# Shaping a nanobody against a DM2 domain-containing protein

The target, a DM2 domain-containing protein from Pseudomonadota: MTPSPELAEIVGAAPLPRTEVIKKTWEHIKKHDLQDPANKRMVNADAKLRPIFGKPQVSMFEMTKLLNAHLR

The starting binder, a 123-residue nanobody: QVQLQESGGGLVQAGDSLRLSCAASGRLLDDNLVGWFRQAPGKEREFVAASLLRTFYADSVKGRFTISRNNAKNTVYLQMNSLKPEDTAVYYCVAQYEVYDDDSDGDVLEDYWGQGTQVTVSS

Computed backbone of the complex, before any changes:
Amino acid sequence: MTPSPELAEIVGAAPLPRTEVIKKTWEHIKKHDLQDPANKRMVNADAKLRPIFGKPQVSMFEMTKLLNAHLR
Amino acid sequence: QVQLQESGGGLVQAGDSLRLSCAASGRLLDDNLVGWFRQAPGKEREFVAASLLRTFYADSVKGRFTISRNNAKNTVYLQMNSLKPEDTAVYYCVAQYEVYDDDSDGDVLEDYWGQGTQVTVSS
Repeated sequence: MTPSPELAEIVGAAPLPRTEVIKKTWEHIKKHDLQDPANKRMVNADAKLRPIFGKPQVSMFEMTKLLNAHLR
Repeated sequence: QVQLQESGGGLVQAGDSLRLSCAASGRLLDDNLVGWFRQAPGKEREFVAASLLRTFYADSVKGRFTISRNNAKNTVYLQMNSLKPEDTAVYYCVAQYEVYDDDSDGDVLEDYWGQGTQVTVSS
């Protein structure tokens, strides 16, 4: 599946499976400490995630749906 | 069509263990996101645990509860140890599945929920 330009900033532009997109996105989240410390199921958007999330914070269940919407 | 069926709830004493099961039918769980939520009377449904590549837990259950799955049995589990009265709730399993959406002319992810199983922990 091919990432959108926005998602490619995180996972690269080359086609890859949805599981790899999720893995690379979680690596980004952990690297930048984007989980809400009071509610670890929630992810806070940084500058790269904000165009994908469309809002400052999403649950991990919402995040998988938003990432999927950015794959072709 | 996907159906999720929880089992294993019941009445136990504080300090006891219970194991919840969630059998999926209709479609395979595969590597999809699965999880457990709970709802106590008069409260909103709250996150308990999830599994997608790794496991995630609410702080209130971390170290006591373990989510697992057996894809050969198409079943998700929640092992609950050292139960407290505060764990009393209806427990729901959830799984995400890819479904085709005519409006977007492509696949989307949708959440499917079980009916819930009651867990009651007396002091």

The site is a largely helical surface where target residues I22, W26, M60 and F61 lie among basic side chains, including R18, K40 and K65. Residues are numbered sequentially along each chain, without an antibody numbering scheme. Nothing here was measured: all structures and effects on binding are computed.

Each step modifies the reference, meaning the best design so far, and is compared with it. Substitutions are always in the binder, and they carry forward only when a variant becomes the reference.

## The rim and the hydrophobic center

Step 1. With L53E/D111W, the binder is predicted to bind much less tightly. In the reference, L53 in CDR2 lies against target I22 and K23, while D111 in CDR3 forms a salt bridge with target K65. The substitutions put charge into a hydrophobic contact and remove it from an ion pair. Either could be responsible, and the variant cannot be placed reliably on the target.

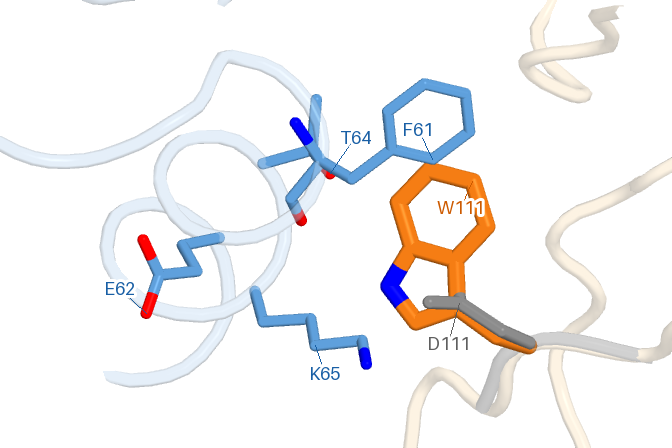
D111W, laid onto the reference pose near target F61, E62, T64 and K65, with the old side chain gray, the new one orange and target residues blue. Dashes in these pictures mark polar contacts in a single prediction; the description keeps to bonds found in a majority of the models.

Step 2. According to the structural model, V94I leaves binding essentially unaffected. Both side chains at this CDR3 position touch target F61, which gains a contact with binder F47 and loses one with binder Q96. The extra carbon seems tolerable but offers no clear advantage, so V94 stays.

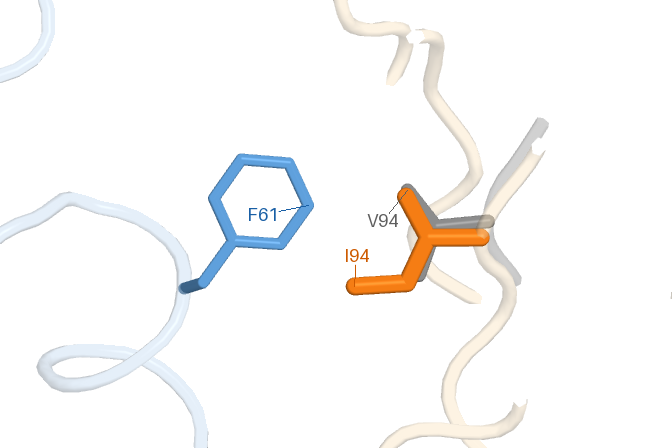
V94I beside target F61.

Step 3. The predicted consequence of L52N/L109K is greatly weakened binding, with no dependable pose. Binder L52 in CDR2 normally meets target I22, and L109 in CDR3 rests among target R18, T64, K65 and N68. Asparagine is a poor partner for isoleucine, and lysine may be repelled by the basic neighbors, but these effects cannot be separated.

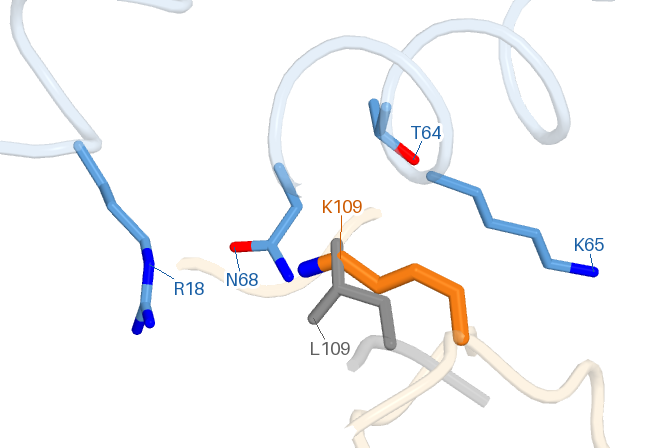
L109K among target R18, T64, K65 and N68.

Step 4. With L33H/G35L/A50V, the modelled binder holds the target far less tightly. In the reference, L33 in CDR1 and A50 in CDR2 both contact target M60 and F61, and G35 in CDR1 just grazes F61. Added polarity and bulk may disrupt this cluster, although the variant's pose is too uncertain to show how.

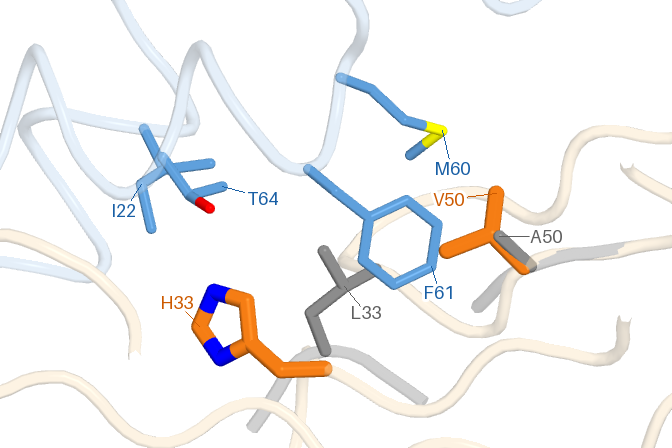
L33H and A50V, laid onto the reference pose near target I22, M60, F61 and T64.

## The surroundings of target R18

Step 5. According to the model, L109F decreases binding, and the pose becomes uncertain. The substitution keeps the position hydrophobic, so shape is the likelier problem. A rigid ring may not fit where leucine meets target R18, T64, K65 and N68.

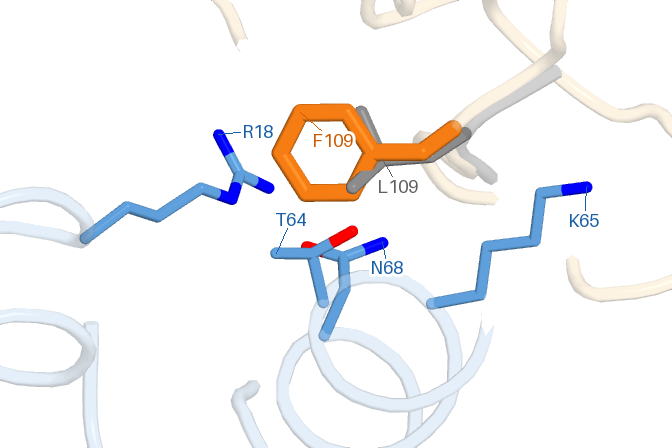
L109F near target R18, T64, K65 and N68.

Step 6. The computed consequence of D59K/E98D is strengthened binding, and this variant becomes the reference. Position 59 in CDR2 has no lasting target contact with either residue. In CDR3, the shorter D98 preserves the salt bridge that E98 made with target R18.

Elsewhere, binder D31 now pairs with R18 and touches target T19, and binder F47 reaches target F61. The shorter acid may leave room for D31, though neither substitution is tested alone.

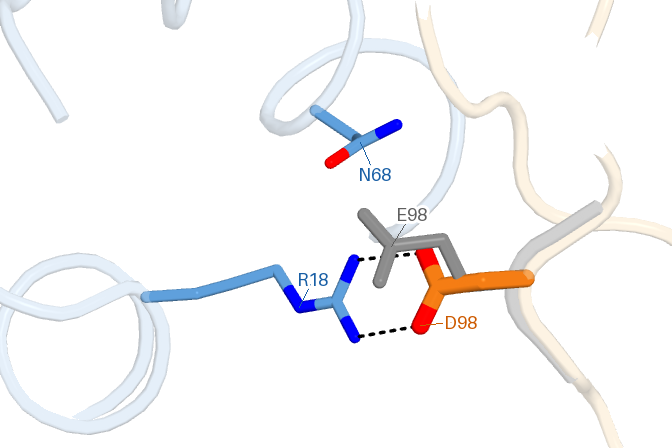
E98D beside target R18 and N68.

Step 7. With D31N, the binder is expected to bind less tightly. Asparagine at this CDR1 position retains the contact with target T19 but loses the salt bridge to target R18. Binder F47 also loses its contact with target F61. Because aspartate and asparagine are nearly the same shape, the result points to the value of the negative charge.

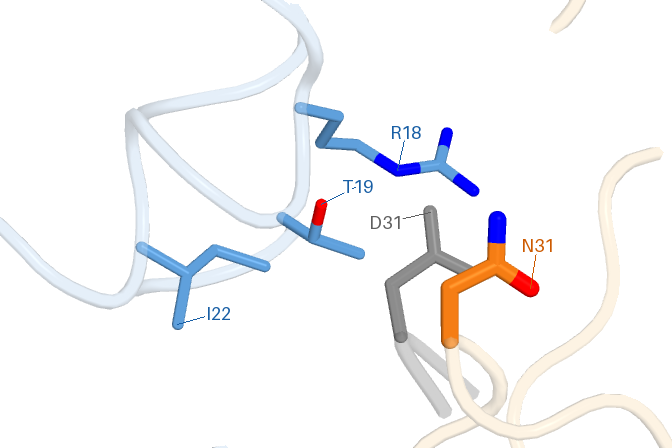
D31N near target R18, T19 and I22.

## The target surface from M60 to N68

Step 8. According to the model, L33F/R54S/Q96S sharply decreases binding and leaves no reliable pose. Removing binder R54 from beside target K30 should relieve a repulsion. However, F33 adds bulk against target M60 and F61, and S96 is probably too short to reproduce the hydrogen bonds from binder Q96 to target T64 and the F61 backbone. Any benefit of R54S is hidden in the combination.

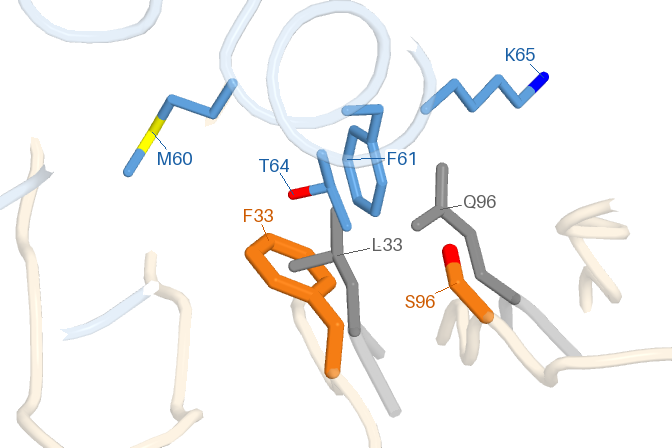
L33F and Q96S near target M60, F61, T64 and K65.

Step 9. The predicted consequence of D98Y is strengthened binding, making this the new reference. Tyrosine gives up the salt bridge with target R18 and instead lies against both R18 and target N68. Binder D107 now pairs with R18, while D31 loses that pairing and its contact with target T19. Binder L109 loses contact with N68.

An aromatic ring can associate favorably with arginine, which may explain the gain. A salt bridge is therefore not necessarily the best use of a position facing a charged residue.

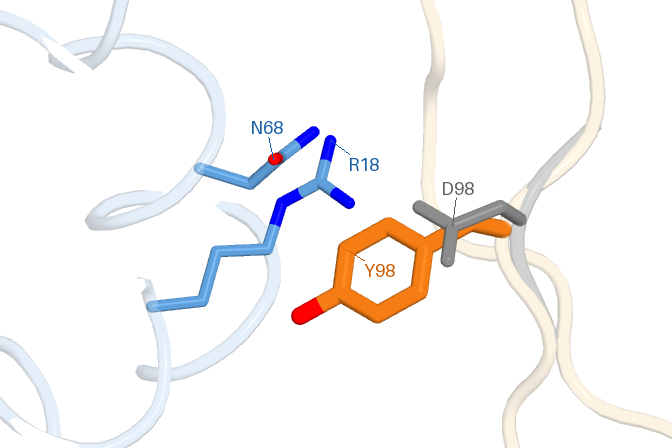
D98Y beside target R18 and N68.

Step 10. With L52I/K59D/L109G, the binder is predicted to bind more tightly, and the reference changes again. Binder I52 maintains the contact with target I22. The restored D59 forms a salt bridge with target K40, which it did not do in the starting design. G109 only brushes target K65 and N68, whereas leucine lay against T64 and K65.

Binder D31 recovers its contacts with target R18 and T19, and binder Q96 reaches K65. Meanwhile, binder A50 loses target M60, and binder D107 loses its bridge to R18. Glycine may let CDR3 settle differently, but the gain belongs to the three substitutions together.

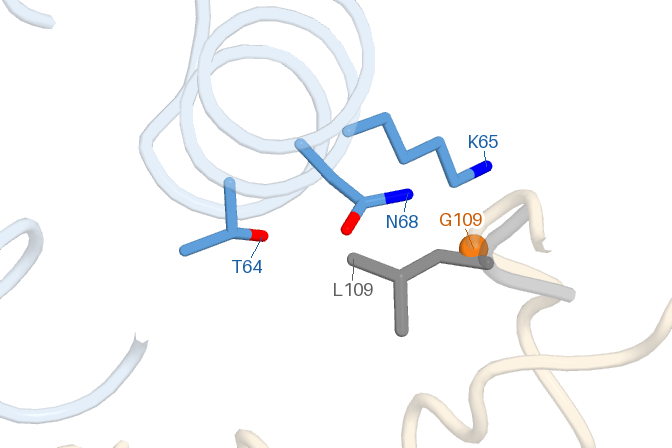
L109G near target T64, K65 and N68.

Step 11. According to the model, Y98R greatly decreases binding. Arginine still touches target R18, but it brings like charges together and gives up tyrosine's contact with target N68. The backbone of binder D107 also loses its hydrogen bond to N68, while binder F56 gains a contact with target Q35. Repulsion is a plausible cause, since both acids and tyrosine are accommodated here.

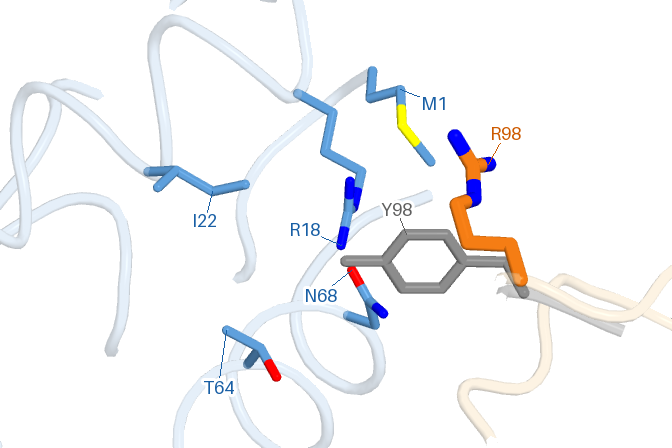
Y98R among target M1, R18, I22, T64 and N68.

## The pocket around target F61 and its borders

Step 12. The modelled consequence of L33V is severely weakened binding. Leucine spans target M60 and F61, whereas valine contacts F61 and T64 and misses M60. Hydrophobicity alone appears insufficient here, and reach or branching probably matters too.

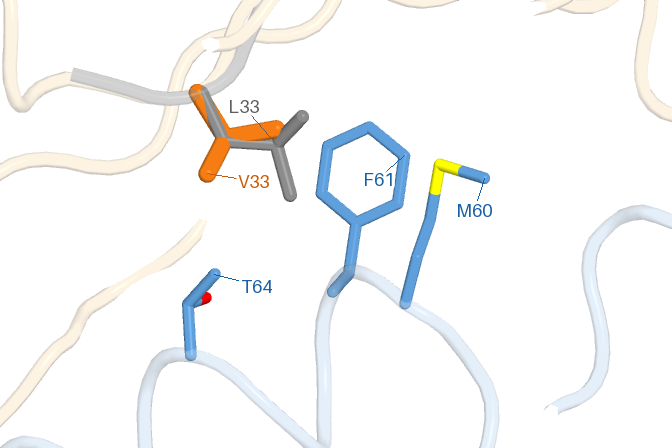
L33V near target M60, F61 and T64.

Step 13. With G35F, the binder is expected to bind far less tightly, and no convincing pose emerges. Glycine makes only glancing contact with target F61. Its lack of a side chain may provide the space that the target's ring needs, which a second ring would fill.

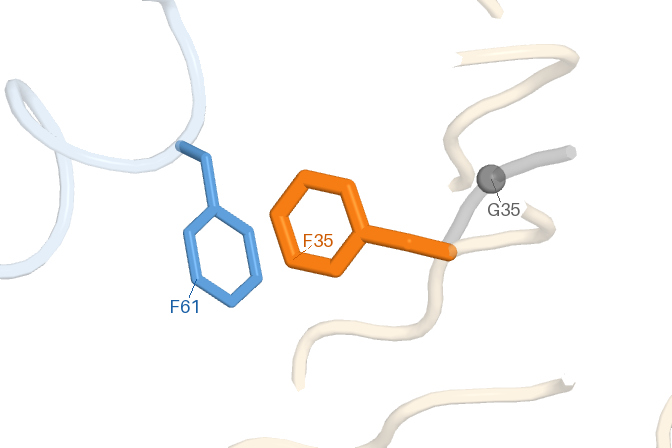
G35F beside target F61.

Step 14. According to the model, G35A/D59Y/D111I markedly decreases binding. Binder A35 and I111 both contact target F61, and binder Y59 lies against target K40 while hydrogen bonding to the target's P37 backbone. Binder A50 regains target M60 and binder D107 regains target R18, although binder Q96 loses target K65.

The salt bridges from D59 to K40 and from D111 to K65 both disappear. Their loss, or crowding by alanine, may outweigh the new contacts.

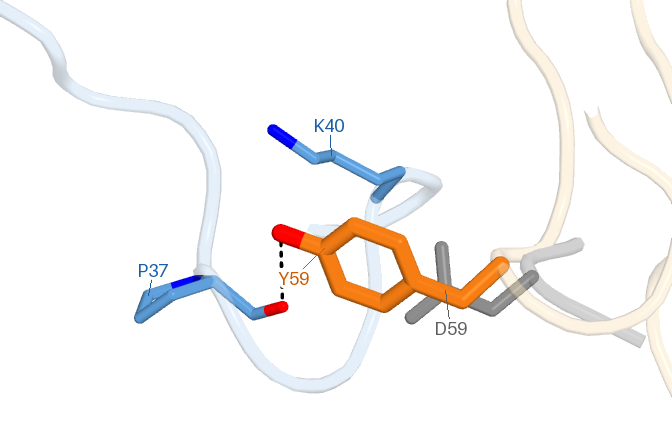
D59Y beside target P37 and K40.

Step 15. The predicted consequence of L28I/Q96R is much weaker binding, without a trustworthy pose. Binder L28 in CDR1 has no persistent target contact, so suspicion falls on position 96. Arginine there could disrupt glutamine's hydrogen bonds to target F61 and T64 and repel target K65, although an indirect effect of L28I remains possible.

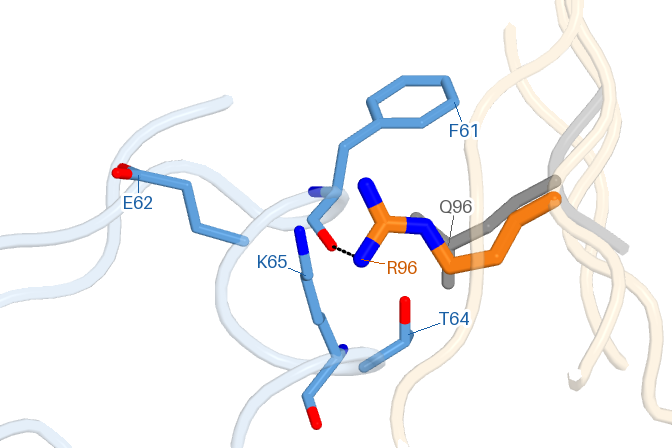
Q96R near target F61, E62, T64 and K65.

Step 16. With L33I/G109L, the modelled binder binds less tightly. Binder I33 keeps both target M60 and F61, and L109 again meets target T64 and K65. Binder Q96 shifts its packing from K65 to F61, binder D31 packs less against target R18, and binder F56 reaches target Q35. These contacts do not clearly explain the decline or assign it to either substitution.

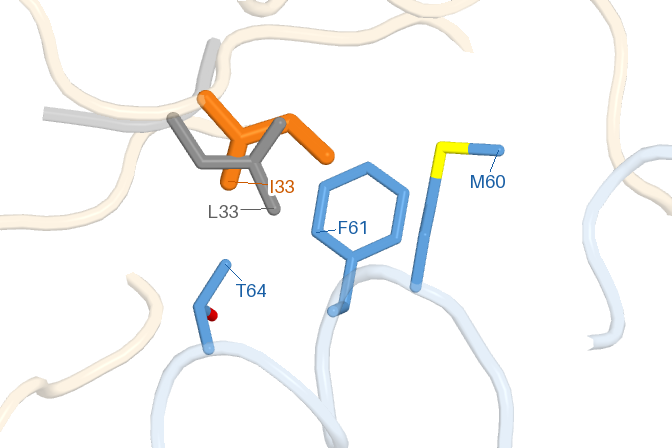
L33I near target M60, F61 and T64.

## What the target asks of a binder

The best design comes from step 10 and differs from the start by L52I/E98Y/L109G. Its interface is modelled with confidence, and its predicted binding is far stronger than that of the starting nanobody.

Its sequence is: QVQLQESGGGLVQAGDSLRLSCAASGRLLDDNLVGWFRQAPGKEREFVAASILRTFYADSVKGRFTISRNNAKNTVYLQMNSLKPEDTAVYYCVAQYYVYDDDSDGDVGEDYWGQGTQVTVSS

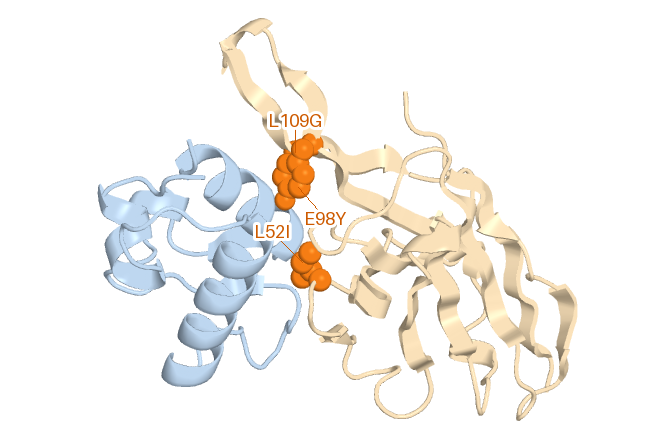
The final complex, with the target pale blue, the binder pale orange and side chains that differ from the start shown as orange spheres.

The predictions favor a closely fitted hydrophobic center. Binder L33 spans target M60 and F61, with binder F37 and V94 also meeting F61 and G35 apparently leaving it room. Binder I52 and L53 cover target I22, and binder F56 lies against target W26 and M60. Binder Q96 adds hydrogen bonds to target T64 and the F61 backbone.

Around this center, the predictions favor acids facing the target's basic residues: binder D31 with R18, D59 with K40 and D111 with K65. Only D31 is tested in isolation. Tyrosine is the preferred residue tried at binder position 98, against target R18 and N68, and glycine at 109 accompanies the best result.

The changes to avoid, according to the models, are a positive charge at binder position 98, large side chains at 35, a ring at 109, loss of the charge at 31 and shortening of L33. Every variant that replaces L33, G35, Q96 or D111 is predicted to bind more weakly, although most of those variants carry other substitutions too.